# A nanobody against a Ly6D-like protein

The starting design is a 124-residue nanobody that meets its target, lymphocyte antigen 6D-like from Cyprininae, mainly through CDR3. All structures and effects here are computed predictions, and no binding has been measured. Residues are numbered sequentially along each chain, not by an antibody scheme.

Target: MDLQISLFLLFVLFTAGHSFSCYECVSMTGSCSDQKVKTCPSGFSKCTSLTTVTQVGGINQKIKDCTPDCVNGSMNLGIVGTTSVCCNTDLCNVKDAPGIV

Starting binder: QVQLQESGGGLVQAGESLRLSCAASGGTFSINSMGWFRQAPGKEREFVASIRWRTGKTYAMDFVKGRFTISRDNSKNTLYLQMNSLKPEDTAVYYCAANFLLVGGMTEYAYHYWGQGTQVTVSS

A model of the two together, with the target as the first chain:
Amino acid sequence: MDLQISLFLLFVLFTAGHSFSCYECVSMTGSCSDQKVKTCPSGFSKCTSLTTVTQVGGINQKIKDCTPDCVNGSMNLGIVGTTSVCCNTDLCNVKDAPGIV
Amino acid sequence: QVQLQESGGGLVQAGESLRLSCAASGGTFSINSMGWFRQAPGKEREFVASIRWRTGKTYAMDFVKGRFTISRDNSKNTLYLQMNSLKPEDTAVYYCAANFLLVGGMTEYAYHYWGQGTQVTVSS
């Protein structure tokens, strides 16, 4: 591909793709190895990685997505524990949030 | 366990308004976020708007900004969606959803409690 054409395509992609992206994953088995890139809607300027586990069901849920609002933290609701990890740079949610029980 | 019950759907003409309500009951102190999703015939359920329950901070998709307003009444444990300037493309079943996580988001899988949905039909 000609350099001028490649630079033009990069410029067009940069201006048209002036958007924020995150990894997307929904897994009920605990693996996000096949996570995908998602372009975030306007106002969704953070990425999240969420892990939810249960003591009794063996459920290990992983969710990654764009979010407008996210706070780092963990909650334990008895038999269910959840951890959220937040970040605000492009594709920053590559790592899974740790599980707690 | 939290239960959610939507109401206020119906048939309206384009340009008119509807107000949806979602009453929450049960252990509502565990709710961190609530939101509205919608599902048009033949399409996937899509995020519309959400509110952080404690702070009242709201988020809405661009396709409804300026037209839909999400709000809450903490004293009644009720979520609202005021829908103005309705268009035929807003026709869908609208679902109320809630979670106990610190995450608001677009994915339906981040929400743990769901209502049964209320039909909104907008005729041209």

In the binder's CDR3, Phe100, Leu101 and Val103 rest on target Leu77, Leu50/Thr82 and Thr48, respectively. Binder Gly104 hydrogen-bonds to target Thr67 and Asp69, Met106 lies against target Lys38, Pro41 and Phe44, and Tyr109 covers target Val26. From CDR2, Arg52 forms a salt bridge with target Asp69, and Tyr59 leans on target Pro68 and Asp69.

Each design adds binder substitutions to the running best, initially this starting design, and is compared with it.

## CDR3 and the target's strands

L101E/T107I/Y109R is predicted to weaken binding. The model cannot place this binder reliably, so its contacts are unknown. Charges replace the side chains that covered target Leu50 and Val26, plausibly a poor match for those nonpolar surfaces.

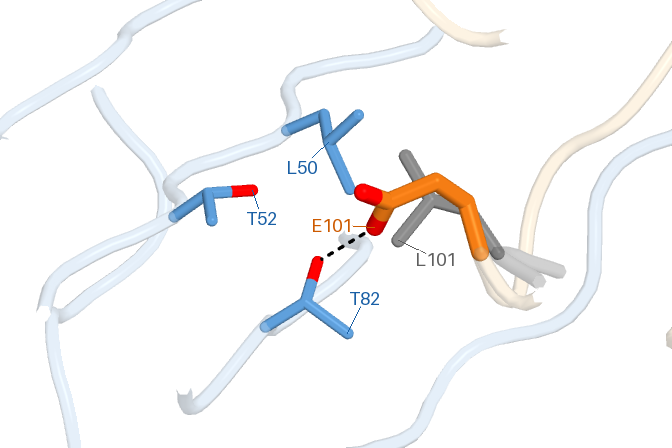
L101E near target Leu50, Thr52 and Thr82, with the old side chain gray, the new one orange and target residues blue. Each close-up shows one of several predicted models, with close polar atoms joined by dashes; the description keeps to bonds found in a majority of the models.

Predicted binding is much weaker with R52W/Y59Q/V103K/Y109N, again without a dependable pose. Tryptophan cannot reproduce the salt bridge to target Asp69, and lysine brings a charge where valine met target Thr48. Either could contribute, and the starting design remains the running best.

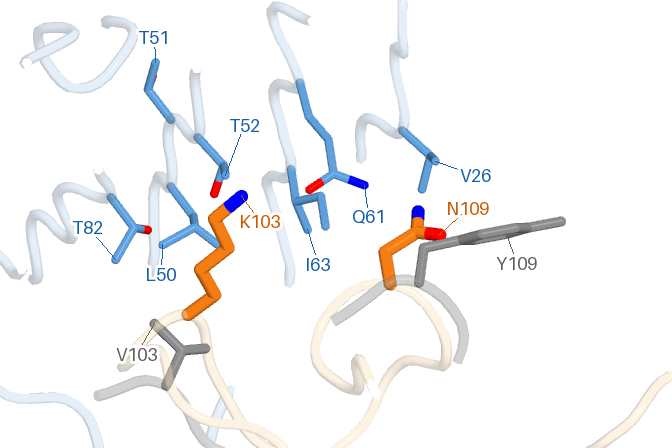
V103K and Y109N, laid onto the earlier pose, near target Val26, Leu50 and Ile63.

## Around target Pro68, Asp69 and Val71

F100M/L102P/G104V is predicted to strengthen binding greatly and becomes the running best. Binder Met100 reaches target Met75 as well as Leu77. Pro102 settles against target Val71 and Gly73 and makes a backbone hydrogen bond with Val71, where leucine only grazed the surface. Val104 keeps glycine's hydrogen bonds and adds a side chain against target Pro68. The loop seems better seated, although the credit cannot be divided.

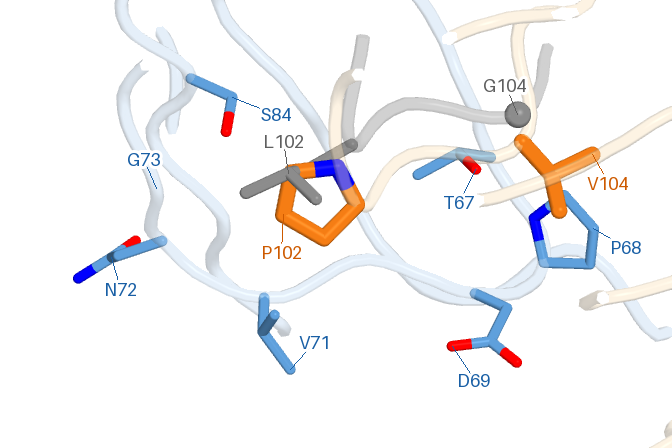
L102P and G104V beside target Thr67, Pro68, Asp69, Val71 and Gly73.

The next design, R52P/L101H/V104G, is predicted to be strongly deleterious. Binder Pro52 still touches target Asp69 but has no charge to pair with it. Gly104 gives up the Pro68 contact and, in this design, the backbone bond to Asp69, while His101 still reaches target Thr82. A looser hold around Asp69 is a likely cause.

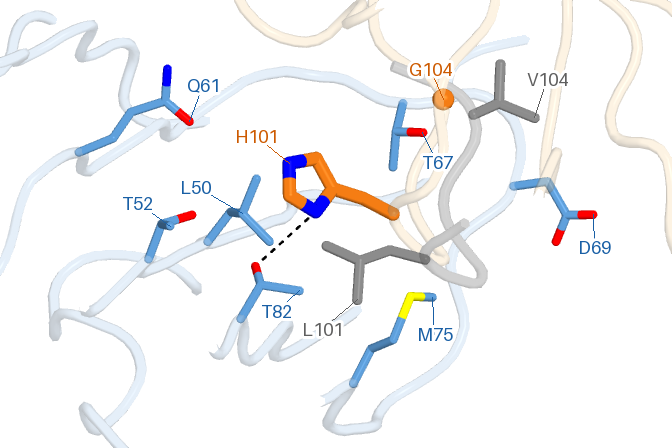
L101H and V104G with target Leu50, Thr82, Thr67 and Asp69.

With Y59V/V104H/Y109Q, predicted binding is weaker. Binder Val59 lacks the hydroxyl that could hydrogen-bond to target Asp69, and Gln109 no longer reaches target Met28. His104 hydrogen-bonds to Asp69, but the backbone-to-backbone bonds with target Asp69 and Val71 disappear, suggesting that the loop sits less well.

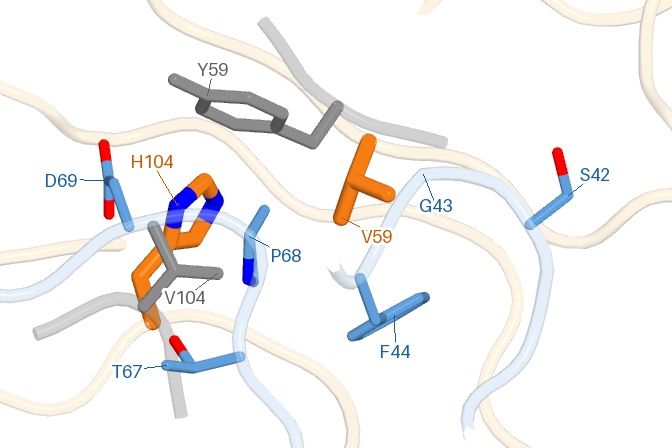
Y59V and V104H near target Phe44, Thr67, Pro68 and Asp69.

## The patch at target Phe44 and Asp65

M100L/P102L/V104L/M106S is predicted to weaken binding sharply, and no trustworthy pose emerges. Serine is probably too short to cover target Pro41, Phe44, Cys66 and Pro68 as binder Met106 did, though the other substitutions may also matter.

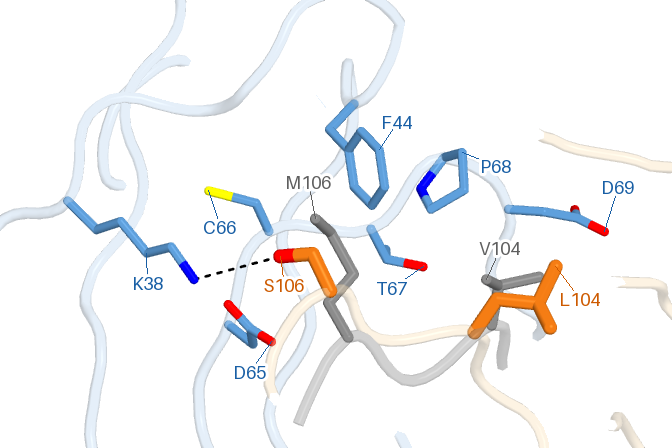
M106S and V104L near target Phe44, Asp65, Cys66 and Pro68.

S33N/G105M/M106R is predicted to be beneficial and is carried forward. Binder Met105 lies across target Thr48 and Leu50, where glycine made no lasting contact. Arg106 stays against target Pro41 and Phe44 and adds a salt bridge to Asp65. Arginine suits such a mixed patch because it has a hydrocarbon stem and a charged tip. Position 33, in CDR1, has no stable contact before or after.

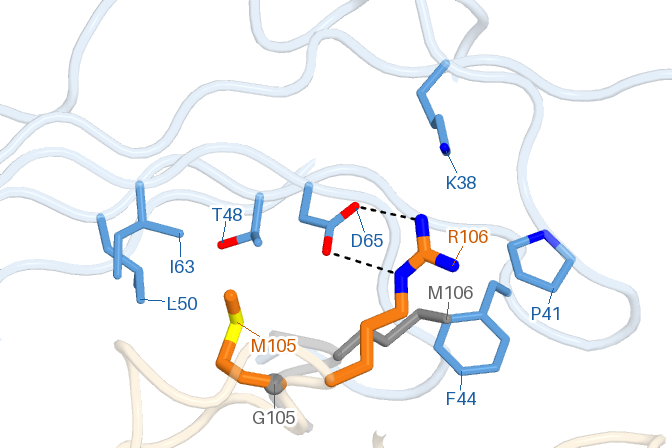
G105M and M106R with target Thr48, Leu50, Pro41, Phe44 and Asp65.

## The stretch from target Val71 to Leu77

Predicted binding is stronger with T58A/N99D/P102L/T107S, which becomes the running best. Binder Leu102 keeps the backbone bond to target Val71, so that bond does not require proline. It also touches target Gly73 alongside Val71 and Met75. Ser107 only brushes target Ile63, which threonine rested against, and positions 58 and 99 make no lasting contact. Nearby, binder Leu101 gains target Leu50 and Val103 gains Ser84, so the benefit may come from a better fit of the whole loop.

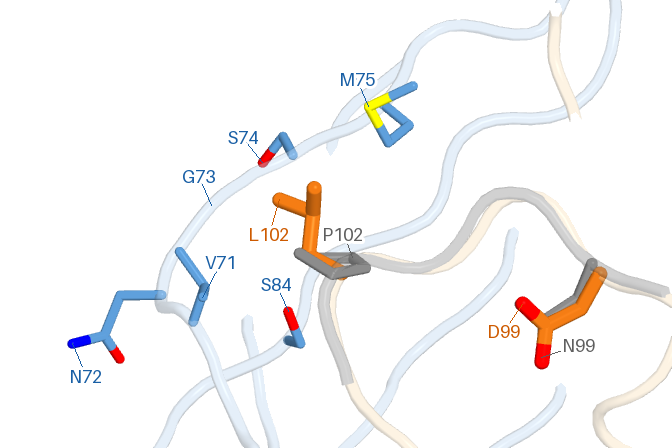
P102L and N99D, shown with target Val71, Gly73 and Met75.

F29S/T55G/M100F is predicted to be neutral, and the running best stands. Binder positions 29 and 55 have no stable target contacts. Phe100 touches target Met75 and Thr82 in addition to Leu77, so a wider contact area does not automatically help. The result also suggests that F100M was not the main source of the earlier gain.

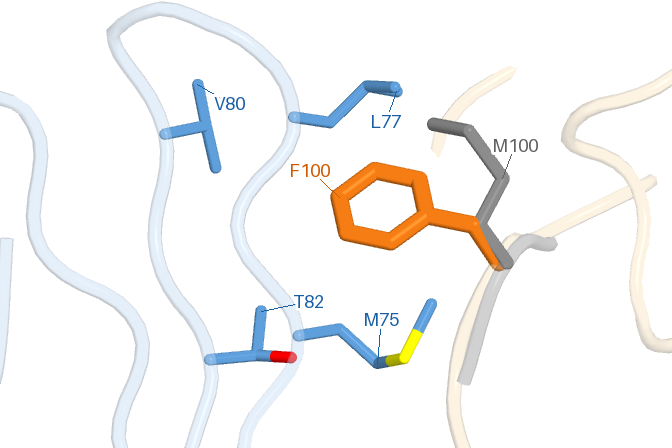
M100F against target Met75, Leu77 and Thr82.

For N32R/Y59H/L102E/R106L, predicted binding is far weaker. Binder Leu106 still covers target Pro41 and Phe44 but loses the Asp65 salt bridge. Glu102 keeps its backbone bond to target Val71 yet leaves Gly73 and Met75, a surface that offers its charge no partner. His59 preserves tyrosine's contacts and Arg32 makes none that persist, so positions 102 and 106 are the likelier causes.

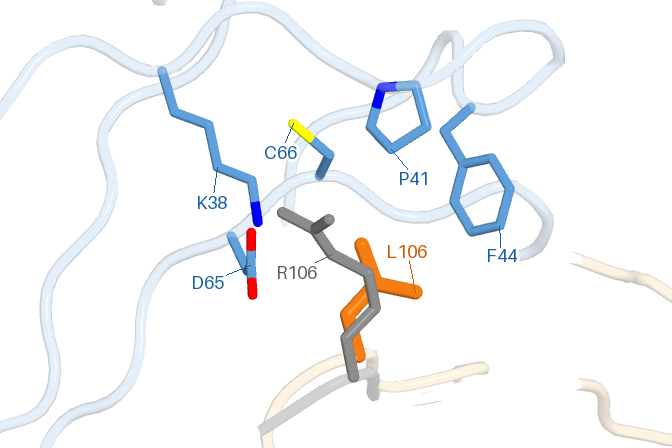
R106L beside target Lys38, Pro41, Phe44 and Asp65.

## The middle of CDR3

V103R/V104N/Y109F is predicted to be highly deleterious, and the binder's placement becomes uncertain. Binder Val103 sat among target Thr48, Thr67, Cys70 and Ser84, a site probably too tight for arginine. Asparagine also puts a polar group where Val104 met target Pro68.

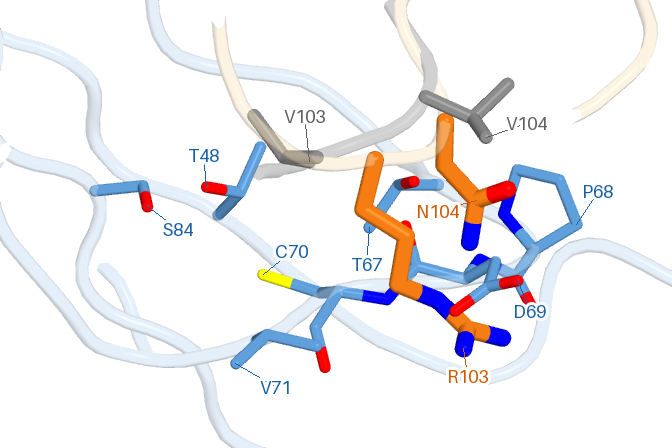
V103R and V104N, laid onto the earlier pose, near target Thr48, Thr67, Pro68 and Cys70.

F29S/R54K/M100L/V104P is predicted to weaken binding substantially. Binder positions 29 and 54 stay clear of lasting contact, and Leu100 still touches target Leu77. Pro104 retains contact with target Pro68 and Asp69, but the backbone bonds to Asp69 and Val71 are lost. Proline has no amide hydrogen to donate and restricts the backbone, which could explain the damage.

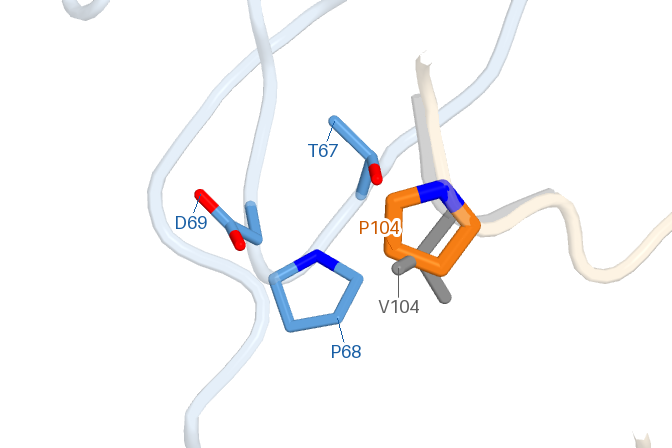
V104P beside target Thr67, Pro68 and Asp69.

Predicted binding is weaker for T55S/M100L/L101T/S107N. The shorter binder Thr101 keeps target Leu50 but loses Thr82, and Val103 loses target Ser84. Leu100 holds on to target Leu77, Ser55 makes no stable contact, and Asn107 now rests on target Ile63. Reduced coverage of the strands may outweigh that addition.

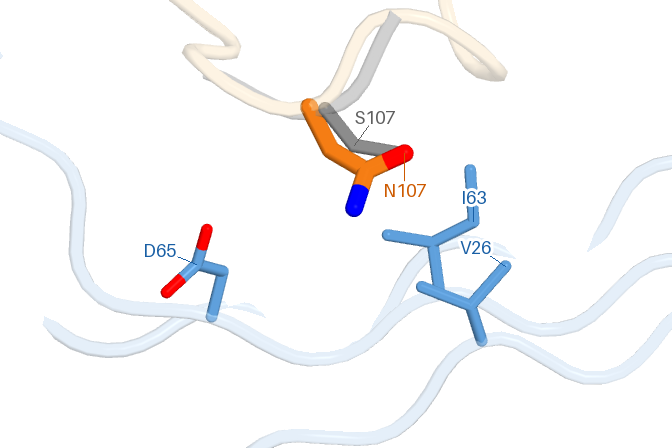
S107N near target Val26, Ile63 and Asp65.

L102I/R106L/A110F is predicted to weaken binding markedly, leaving no reliable pose to inspect. Leucine at binder position 106 again cannot pair with target Asp65. Isoleucine branches close to the backbone that bonded with target Val71, and phenylalanine adds bulk where Ala110 skimmed target Leu50 and Ile63. Any of these could be responsible.

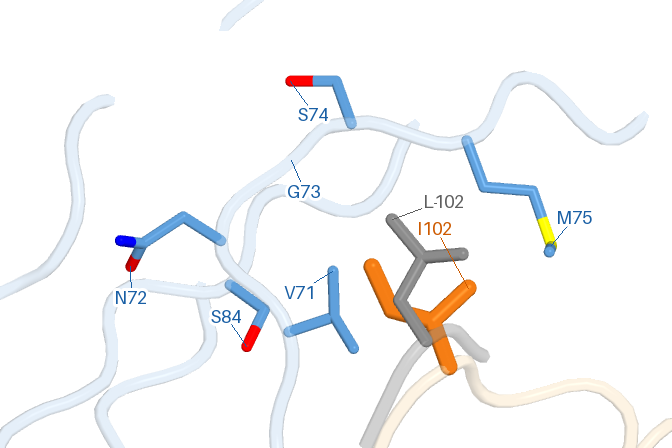
L102I near target Val71, Gly73 and Met75.

The design F29S/L101P/V103P is predicted to be strongly deleterious. Binder Pro101 loses target Thr82, Pro103 loses target Thr67, and Leu102 between them loses its backbone bond to Val71. Since F29S appeared in a neutral design, the prolines are the likely cause, perhaps by forcing the loop into a different shape.

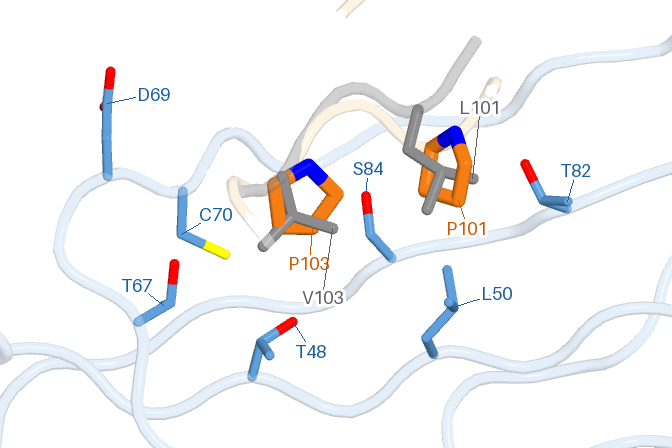
V103P and L101P with target Thr48, Leu50, Thr67, Cys70 and Thr82.

## CDR2 and CDR3 along the target's loops

Y59K/L102T/R106K is predicted to weaken binding. Binder Lys59 trades the hydrogen bond to target Asp69 for one to the Ser42 backbone. Thr102 adds a hydrogen bond to target Val71 but leaves Gly73 and Met75, while Lys106 keeps the Asp65 salt bridge. Binder Lys57 even gains a salt bridge to Asp69, yet the new polar contacts apparently do not make up for what is lost.

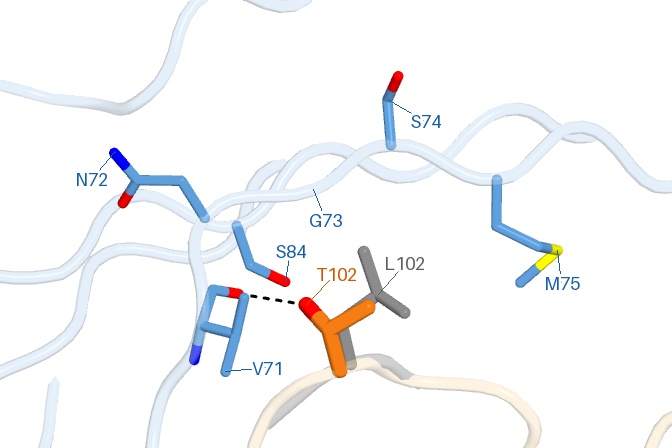
L102T beside target Val71, Gly73 and Met75.

## The whole interface

The best design overall is the one produced by T58A/N99D/P102L/T107S. Relative to the start it carries S33N/T58A/N99D/F100M/G104V/G105M/M106R/T107S, with Leu102 restored. Its predicted binding is much stronger, and its interface is modelled with confidence.

Final binder: QVQLQESGGGLVQAGESLRLSCAASGGTFSINNMGWFRQAPGKEREFVASIRWRTGKAYAMDFVKGRFTISRDNSKNTLYLQMNSLKPEDTAVYYCAADMLLVVMRSEYAYHYWGQGTQVTVSS

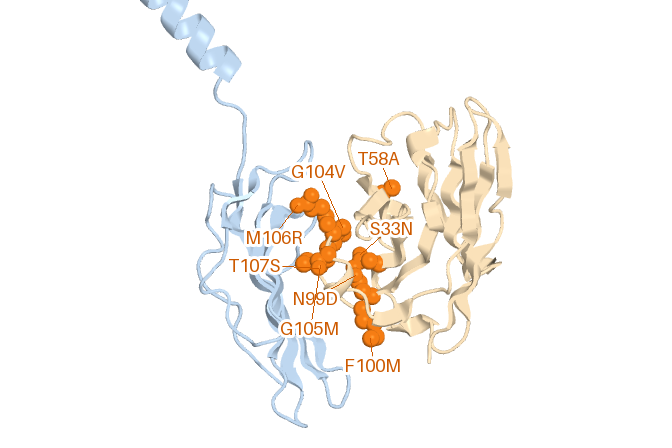
The final complex, with the target pale blue, the binder pale orange and side chains that differ from the start as orange spheres.

The predictions favor a largely nonpolar CDR3 whose backbone can hydrogen-bond to target Thr67, Asp69 and Val71. Because substitutions came in groups, the preferences at single positions are inferences. Binder position 100 accepts methionine or phenylalanine over target Leu77. Leucine suits position 101 over target Leu50 and Thr82, and position 102 along Val71, Gly73 and Met75, where proline also fits. Compact valines suit positions 103 and 104, against target Cys70 and Pro68, and methionine at 105 covers target Thr48, Leu50 and Ile63.

Around this core, the predictions favor binder Arg106 for target Phe44 and Asp65, Arg52 and Tyr59 for target Asp69, and Tyr109 for target Val26 and Met28. They disfavor designs that put charges at positions 101 to 103, place proline at 101, 103 or 104, or give up the salt bridges from Arg52 and Arg106.